Nanobody substitutions at the surface of a HIT-like protein

The target, a HIT-like protein: MYNDNNIFAKILKGEIPCKKVYEDDYALSFHDINPKAPVHVLVVPKGKFTCFTDFALTSDKDFMEGYLKAIEKTADELGLNKDGYRIVFNNGKNGGQEVPHLHAHILGGKALAF

The starting binder, a nanobody (VHH) of 120 residues: DVQLVESGGGLVQAGGSLRLSCAASGFTGLPLPQYWGRQAPGKGREWVSGIFLADGDLAYASSVKGRFTISRDNAKNTLYLQMNNLKPEDTALYYCARRDYLDGEYLLYWGQGTQVTVSS

Predicted structure:
Amino acid sequence: MYNDNNIFAKILKGEIPCKKVYEDDYALSFHDINPKAPVHVLVVPKGKFTCFTDFALTSDKDFMEGYLKAIEKTADELGLNKDGYRIVFNNGKNGGQEVPHLHAHILGGKALAF
Amino acid sequence: DVQLVESGGGLVQAGGSLRLSCAASGFTGLPLPQYWGRQAPGKGREWVSGIFLADGDLAYASSVKGRFTISRDNAKNTLYLQMNNLKPEDTALYYCARRDYLDGEYLLYWGQGTQVTVSS
């Protein structure tokens, strides 16, 4: 069940500001407030998807395409295509998901240990 | 215990200025981002201006850009909002807020707010 009071929902509603990187009809991306790499940006879909599994099972083709493209556009805006980056989805408790609104982490700006 | 206390609100005529302050206490680190939001009667909350962690980047909502200036004094642990050229539509409860990250949790703290009323 999607909880409308999570922190990313508040960002999407305009209640809380973010340091925006990219935005379109499908997604909003912004810098993480506790970065784990020199570049650490979150990409959230503009839809009520709790996690990766929920998105994969319940979104339509246009949303799947739009969200995936927004992740790439975010990486491009950050200048990461030349040297590379990592995309991470943390799903559920064992995956370390901290906010129950689907978000992709984009990590870059240095070599990343596994 | 953590506290955010806003002050500086009041009644002002359109075109006037006010300076809001937000004194923070009980925080153990330097929590960022910090921001001002507002809630007009019968409306939802909206952010107005923020200061982000990296480089102290500033953001302003389009409705206040050029009229409001956010700043902070880290030594006093105080966030400010200078509001110039106030309009009746700026009438709202103004609150400051801090985001933080602690023990795997994204946190949001906010104060009780200070009322700003702009008469025409």
């Amino acid at each position: 069940m999607y909880n409308d009071n999570n922190i990313f929902a508040k960002i999407l509603k305009g209640e809380i500001p973010c340091k925006k990187v990219y935005e379109d009809d499908y997604a909003l991306s912004f810098h993480d407030i506790n970065p784990k790499a020199p570049v650490h940006v979150l990409v959230v879909p503009k839809g009520k998807f709790t996690c990766f599994t929920d998105f994969a099972l319940t979104s339509d083709k246009d949303f799947m395409e739009g969200y995936l493209k927004a992740i790439e556009k975010t990486a491009d805006e950050l200048g990461l295509n030349k040297d590379g980056y990592r995309i991470v989805f943390n799903n559920g408790k064992n995956g370390g998901q901290e906010v129950p609104h689907l978000h992709a982490h984009i990590l870059g700006g240095k070599a990343l240990a596994f | 215990d953590v506290q955010l206390v806003e002050s500086g609100g009041g009644l002002v005529q359109a075109g006037g200025s006010l300076r809001l302050s937000c004194a923070a206490s009980g925080f153990t680190g330097l929590p960022l981002p910090q921001y001002w939001g507002r809630q007009a009667p019968g409306k939802g909350r909206e952010w107005v201006s923020g200061i982000f962690l990296a480089d102290g980047d500033l953001a302003y909502a389009s409705s206040v850009k050029g009229r409001f200036t956010i700043s902070r004094d880290n030594a006093k642990n105080t966030l400010y909002l200078q509001m110039n050229n106030l309009k009746p539509e700026d009438t709202a409860l103004y609150y400051c807020a801090r985001r933080d990250y602690l023990d795997g949790e994204y946190l949001l703290y906010w104060g009780q707010g200070t009322q700003v009323t702009v008469s025409s």

Residues are numbered sequentially along each chain, not by an antibody scheme. All structures and changes in binding described here come from a computational assessment of predicted interfaces, not from measurement.

The site consists mostly of loops. One target stretch runs from Gly14 to Lys19, with nonpolar Ile16, Pro17 and Cys18 between the charges of Glu15 and Lys19. A second runs from Asp32 to Pro35 and includes Ile33, and a third supplies Glu98 and Val99. The target's Ile7 and Lys10 add helical surface.

The starting nanobody meets the first stretch with Tyr35 of CDR1, Phe52 and Asp57 of CDR2, and framework residues Arg45 and Trp47. The backbone of Trp47 hydrogen-bonds to that of target Gly14, while CDR3 reaches across to target Ile7, Ile33 and Glu98. Each design below makes substitutions in the parent, meaning the best binder so far, and is compared with it.

1. Ala54→Val/Tyr101→Arg. In the parent, Ala54 of CDR2 only grazes target Lys19, while Tyr101 of CDR3 lies against target Asn34 and Glu98 and hydrogen-bonds to the latter. The pair is predicted to impair binding severely, and the starting design remains the parent. The variant cannot be placed reliably on the target, so there are no new contacts to explain the loss or to assign it to either substitution.

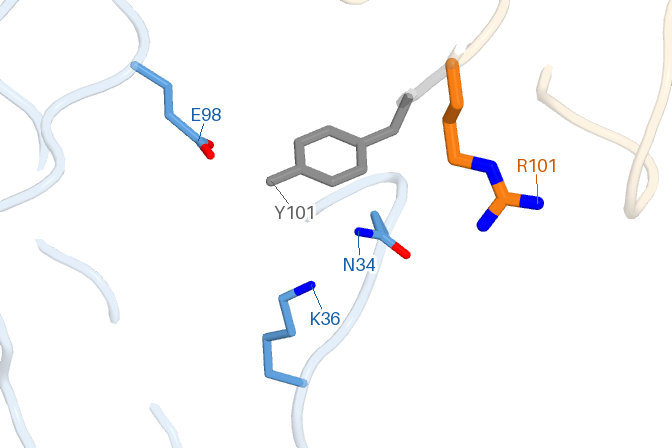
Tyr101→Arg, overlaid on the parent's pose, with the old side chain in gray, the new one in orange and target Asn34, Lys36 and Glu98 in blue. Dashes in these pictures mark polar contacts in a single prediction; the text goes by what most predictions agree on, which may be fewer bonds.

2. Phe52→His/Ala54→Glu. Both positions are in CDR2, where Phe52 covers target Pro17, Cys18 and Lys19, and Ala54 just reaches that lysine. The calculation strongly disfavors this design, and it is dropped. No dependable binding geometry emerges. A smaller, more polar ring may cover the nonpolar patch poorly, although the new glutamate could also contribute.

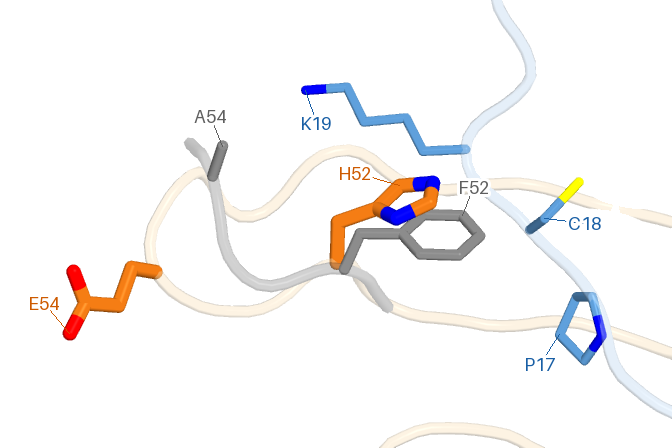
Phe52→His/Ala54→Glu, overlaid on the parent's pose beside target Pro17, Cys18 and Lys19.

3. Ala54→Asn/Arg99→Ile. Ala54 has its marginal contact with target Lys19, and Arg99 of CDR3 rests on target Ile33. These substitutions are predicted to improve binding greatly, and both pass into the new parent. Asn54 makes no lasting contact, whereas Ile99 meets target Ile7. The binder's Tyr106 also gains Ile7 while giving up its packing and hydrogen bond with target Asp32, and Leu108 leaves target Ile16. A branched hydrocarbon plausibly suits this isoleucine-rich surface better than a charged side chain, but the design does not separate the two substitutions.

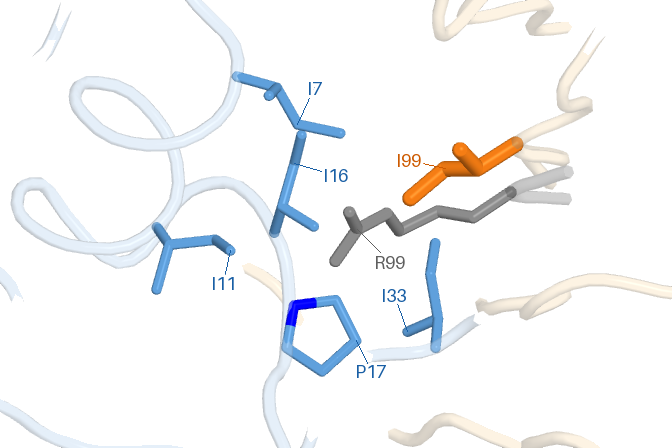
Arg99→Ile among target Ile7, Ile11, Ile16, Pro17 and Ile33.

4. Phe52→Tyr/Tyr106→Met. Phe52 spans target Pro17 to Lys19, and Tyr106 of CDR3 now touches target Ile7, Ile33 and Val99. The combination is predicted to be very harmful, so the parent stays. The model finds no trustworthy placement for it. An added hydroxyl at 52 may be hard to accommodate, or flexible methionine may be a poor replacement for the broad ring at 106, or both.

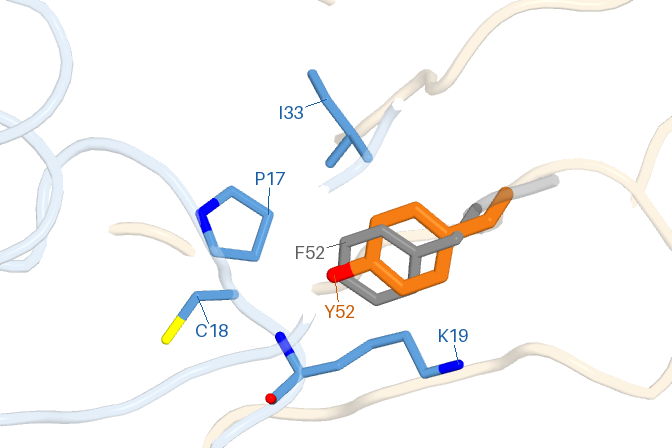
Phe52→Tyr, overlaid on the parent's pose with target Pro17, Cys18, Lys19 and Ile33.

5. Tyr101→Leu. This CDR3 tyrosine lies against target Glu98 and hydrogen-bonds to it. Leucine is predicted to impair binding and is not kept. It touches target Asn34 instead, and the binder's Leu108 regains target Ile16. The likely cost is the lost polar interaction, since a hydrocarbon side chain has no hydrogen bond to offer a carboxylate.

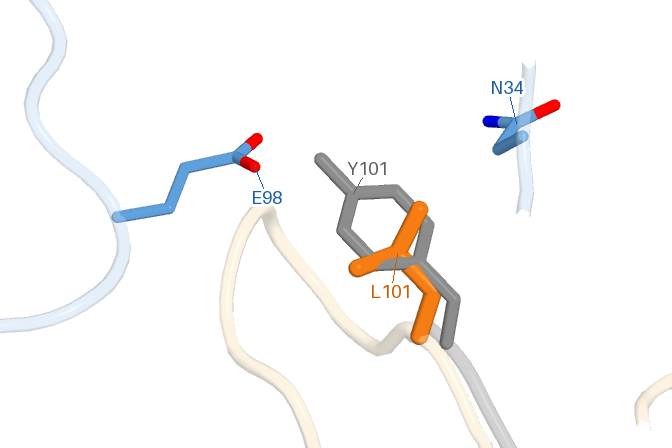
Tyr101→Leu beside target Asn34 and Glu98.

6. Leu32→Met/Gly50→Ile. Leu32 of CDR1 sits on target Ile33, and Gly50 of CDR2 scarcely reaches target Pro17. The design is disfavored by the calculation and set aside. Met32 retains Ile33, and Ile50 now presses on Pro17, but the binder's Phe52 loses target Pro17 and Cys18. Gains elsewhere do not compensate: Asp55 forms a salt bridge with target Lys19, Ile99 reaches target Ile16, and Tyr106 hydrogen-bonds to target Asp32. One reading is that bulk at 50 displaces the neighboring phenyl ring, though a contribution from methionine cannot be excluded.

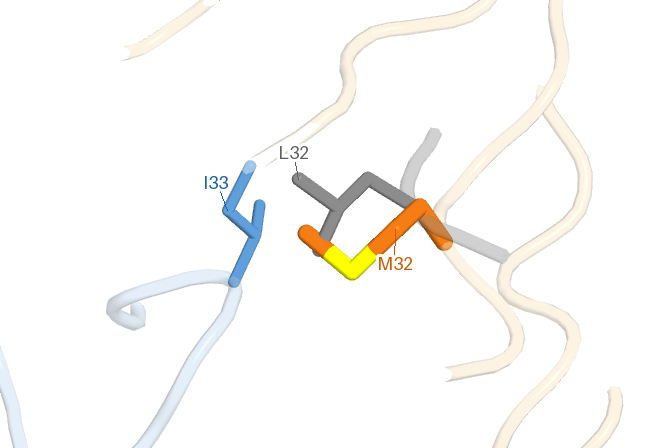
Leu32→Met next to target Ile33.

7. Phe52→Glu/Leu53→Trp. These CDR2 neighbors touch different loops, Phe52 lying along target Pro17 to Lys19 and Leu53 against target Pro35. Binding is predicted to be greatly impaired, and the parent is unchanged. The modelled complex is too uncertain for its contacts to be read. Glutamate could in principle pair with target Lys19, but it probably sacrifices nonpolar cover, and tryptophan may be too large for its position.

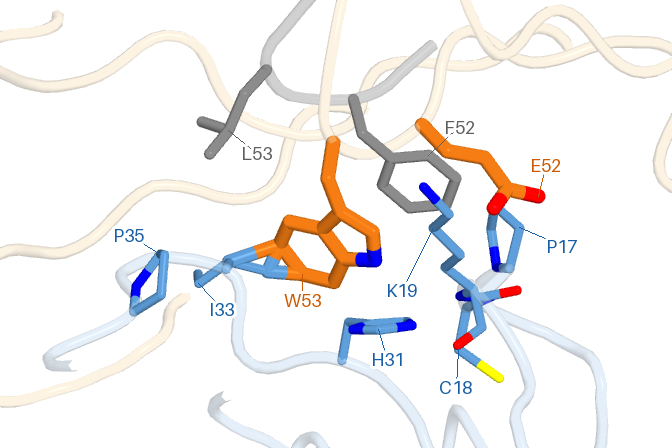
Phe52→Glu/Leu53→Trp with target Pro17, Cys18, Lys19, His31, Ile33 and Pro35.

8. Ile99→Pro. In the parent, this CDR3 isoleucine contacts target Ile7. Proline is strongly disfavored by the calculation, so isoleucine stays. Pro99 touches target Ile33 instead, and the framework loosens at target Glu15, which loses both its salt bridge with Arg45 and its contact with Trp47. Proline restricts the backbone and lacks an amide hydrogen, so it may reshape CDR3 and shift the way the nanobody sits. Being nonpolar is apparently not enough here.

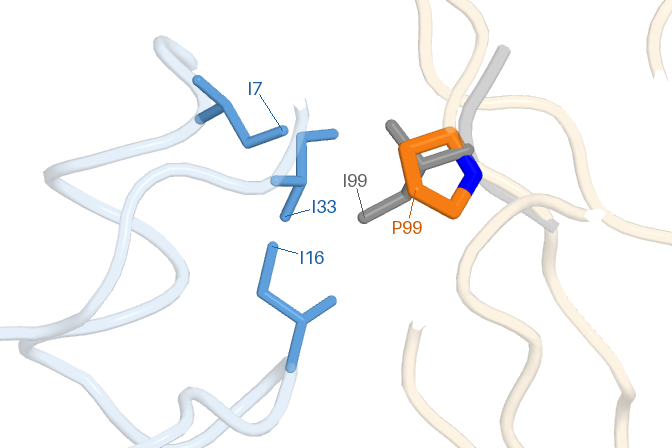
Ile99→Pro among target Ile7, Ile16 and Ile33.

9. Leu30→Arg/Pro31→Ile/Gln34→Glu. None of these CDR1 residues has a persistent contact with the target in the parent. Together the substitutions are predicted to be helpful, and all three are carried forward. Arg30 brushes target Asn34, while Ile31 and Glu34 still make no stable contact. Elsewhere, Phe52 gains target Ile33, Asp55 forms a salt bridge with target Lys19, and Ile99 moves from target Ile7 to Ile16. The new side chains' own contacts do not explain the result, which may reflect a change in loop shape.

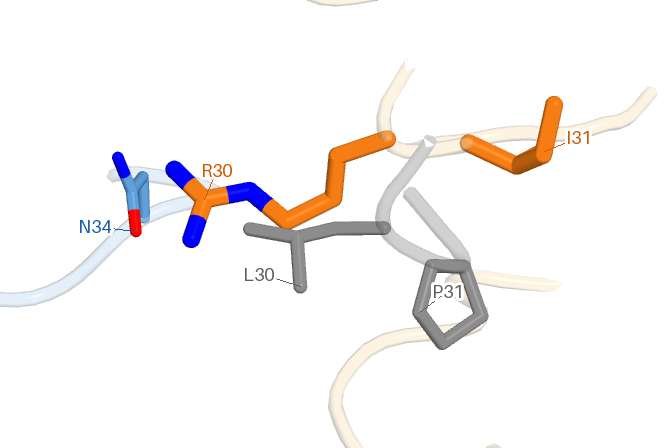
Leu30→Arg/Pro31→Ile shown with target Asn34.

10. Asn54→Gly. Asn54 of CDR2 now makes glancing contact with target Ile33 and Pro35. Removing its side chain is predicted to be harmful, and asparagine is retained. Gly54 has no regular partner on the target, and the other contacts are unchanged. Even light contact may be worth something, or glycine may make the loop too flexible.

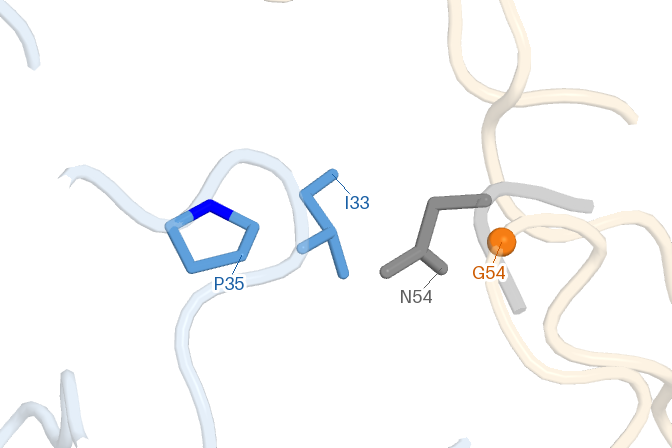
Asn54→Gly near target Ile33 and Pro35.

11. Pro33→Leu. The binder's Pro33, in CDR1, rests against the target's Ile33. This single substitution is predicted to improve binding by a large margin and gives the new parent. Leu33 reaches target Pro17, and the binder gains contacts around it: Leu32 with target Asn34, Asn54 with target Pro35, and Ile99 with target Ile33. Tyr106 loses target Val99. Leucine probably fills the nonpolar space between the target loops better, and release from proline's backbone constraint may help its neighbors settle.

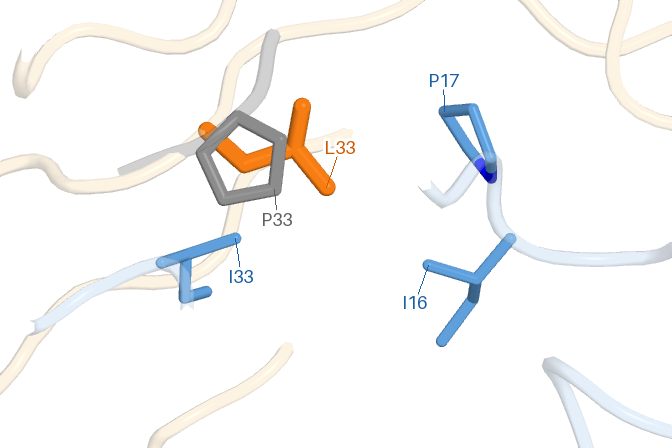
Pro33→Leu with target Ile16, Pro17 and Ile33.

12. Arg30→Ser/Asn54→Val/Tyr101→Arg. In this parent, Arg30 hydrogen-bonds to target Asn34, Asn54 lies on target Pro35, and Tyr101 touches and hydrogen-bonds to target Glu98. The set is predicted to be harmless but brings no clear gain, so it is not adopted. Ser30 loses the contact, Val54 only skims target Ile33 to Pro35, and Tyr106 leaves target Ile7. Arg101 forms a salt bridge with Glu98, which may stand in for the tyrosine's hydrogen bond. Val54 and Arg101 together are strongly disfavored in design 1, so their effect seems to depend on the rest of the binder.

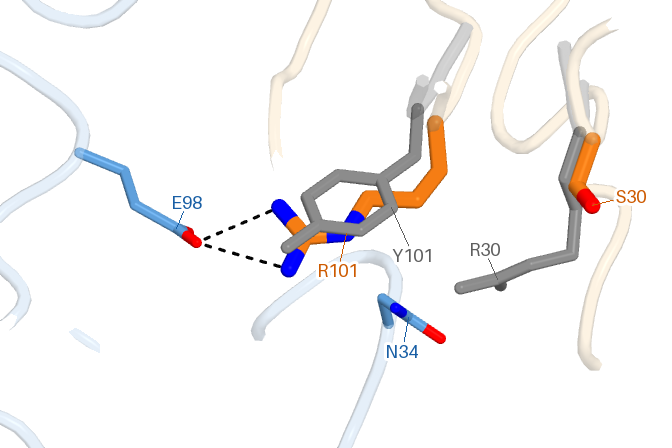
Arg30→Ser/Tyr101→Arg beside target Asn34 and Glu98.

13. Leu32→Lys/Tyr101→Arg. Leu32 contacts target Ile33 and Asn34, and Tyr101 has its hydrogen bond to target Glu98. The calculation neither favors nor disfavors the pair, and the parent stands. Lys32 keeps both contacts and adds a hydrogen bond to Asn34, as Arg30 loses its own. Arg101 again pairs with Glu98, while Tyr106 trades that residue for target Ile33. These look like even exchanges, with the hydrocarbon stem of lysine doing much of the work of leucine.

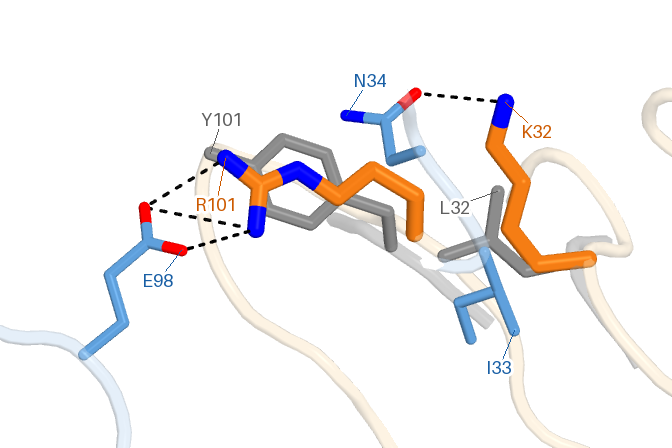
Leu32→Lys/Tyr101→Arg with target Ile33, Asn34 and Glu98.

14. Arg30→Ser/Phe52→Trp/Leu108→Phe. Arg30 hydrogen-bonds to target Asn34, Phe52 covers target Pro17 to Lys19 and Ile33, and Leu108 of CDR3 touches target Lys10 and Ile16. Predicted to impair binding, this design is discarded. Ser30 makes no lasting contact, Trp52 keeps the partners of phenylalanine, and Phe108 shifts to target Ile7. Arg45 gains a salt bridge with target Glu15, but Asn54 loses target Pro35, Ile99 loses target Ile16, and Tyr101 loses its hydrogen bond. Since Ser30 is tolerated in design 12, the likelier cause is that one or both larger side chains disturb the surrounding fit.

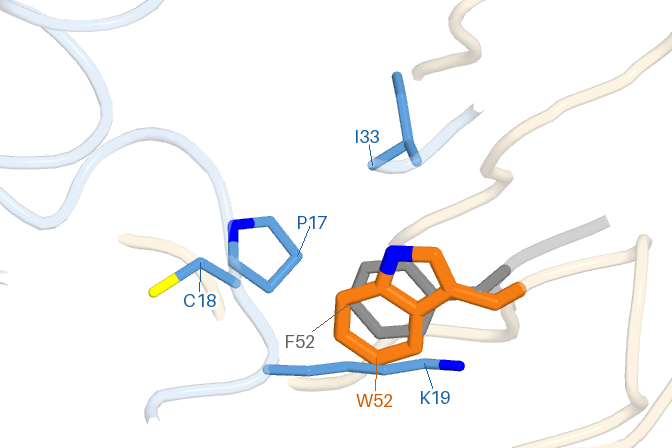
Phe52→Trp against target Pro17, Cys18, Lys19 and Ile33.

15. Arg30→Leu. The CDR1 arginine that hydrogen-bonds to target Asn34 returns to its starting identity. Predicted binding is essentially unchanged, and the parent keeps arginine. Leu30 only grazes Asn34, so the hydrogen bond appears to be worth little, perhaps because water serves as well at the rim of the interface. This also suggests that the gain in design 9 owes more to Ile31 or Glu34, although the parent has changed since then.

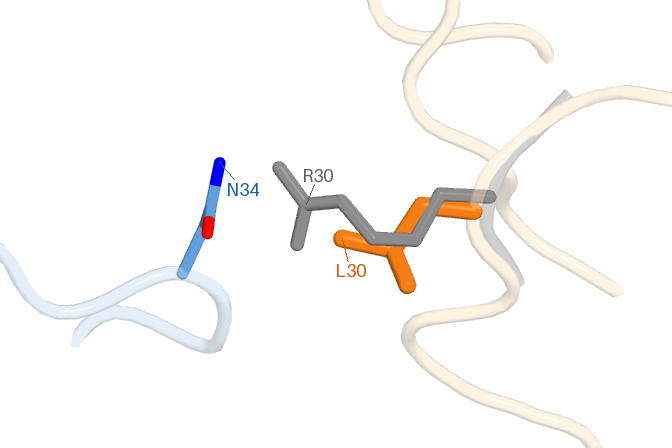
Arg30→Leu next to target Asn34.

16. Leu32→Gln/Tyr35→Asn/Leu108→Asp. Leu32 lies on target Ile33 and Asn34, Tyr35 on target Ile16 and Pro17, and Leu108 on target Lys10 and Ile16. The calculation heavily disfavors the combination, and none of it is kept. Gln32 retains Ile33 and hydrogen-bonds to Asn34, Asn35 keeps only Pro17, and Asp108 touches target Ile7 and forms a salt bridge with Lys10. The binder's Tyr106 also hydrogen-bonds to Asn34, and its Trp110 reaches Lys10 and Ile16. However, Trp47 loses its packing against target Gly14 and Ile16, and Asn54 leaves target Pro35. The new polar bonds probably cannot repay the loss of nonpolar cover around Ile16, though no single substitution can be blamed.

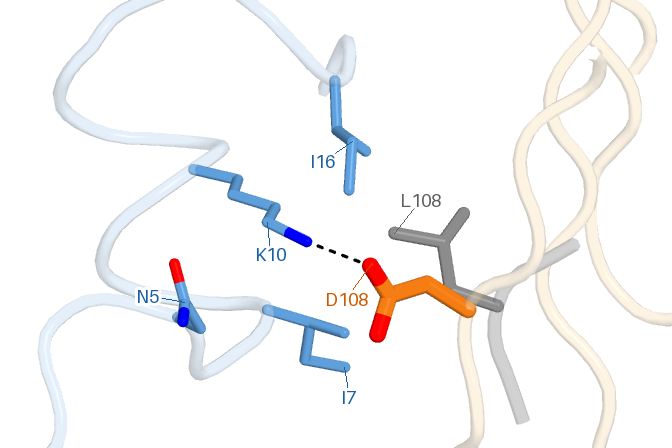
Leu108→Asp among target Asn5, Ile7, Lys10 and Ile16.

The best binder overall is design 11, which is predicted to bind far better than the start. It carries Leu30→Arg/Pro31→Ile/Pro33→Leu/Gln34→Glu/Ala54→Asn/Arg99→Ile.

Its sequence: DVQLVESGGGLVQAGGSLRLSCAASGFTGRILLEYWGRQAPGKGREWVSGIFLNDGDLAYASSVKGRFTISRDNAKNTLYLQMNNLKPEDTALYYCARIDYLDGEYLLYWGQGTQVTVSS

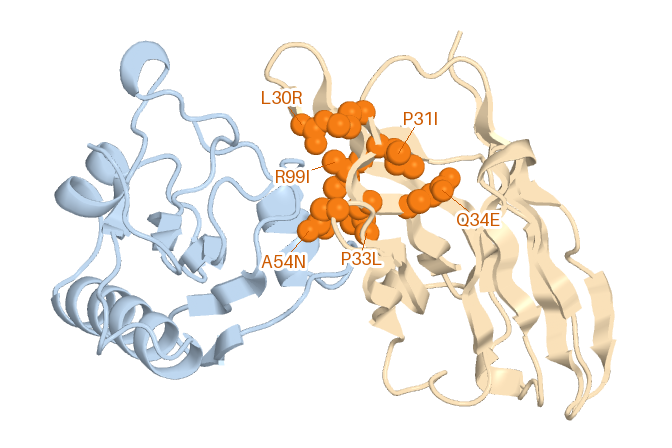
The whole final complex, with the target in pale blue, the binder in pale orange and the side chains that differ from the start as orange spheres.

The predictions favor a binder that covers target Ile16, Pro17 and Ile33 with well-fitted nonpolar side chains. Leucine at binder position 33 has the clearest support, and isoleucine at 99 is much preferred to proline. Around them sit the binder's Tyr35, Trp47, Phe52 and Leu108, with Tyr106 reaching target Ile7. Every design that replaces Phe52 or Leu108 is disfavored, although each also carries other substitutions.

At the rim, the predictions favor a hydrogen-bond donor or positive charge at binder position 101, facing target Glu98. Tyrosine serves, and arginine is tolerated in variants of the best design. Asparagine is preferred to glycine at 54, while positions 30 and 32 allow some variety. The binder's Asp55 and Asp57 pair with target Lys19, but their importance is untested. The changes to avoid, on these calculations, are proline at 33 or 99, probably extra bulk at 50, 52 or 108, and trading the nonpolar cover of target Ile16 and Pro17 for polar groups, even when they form new bonds.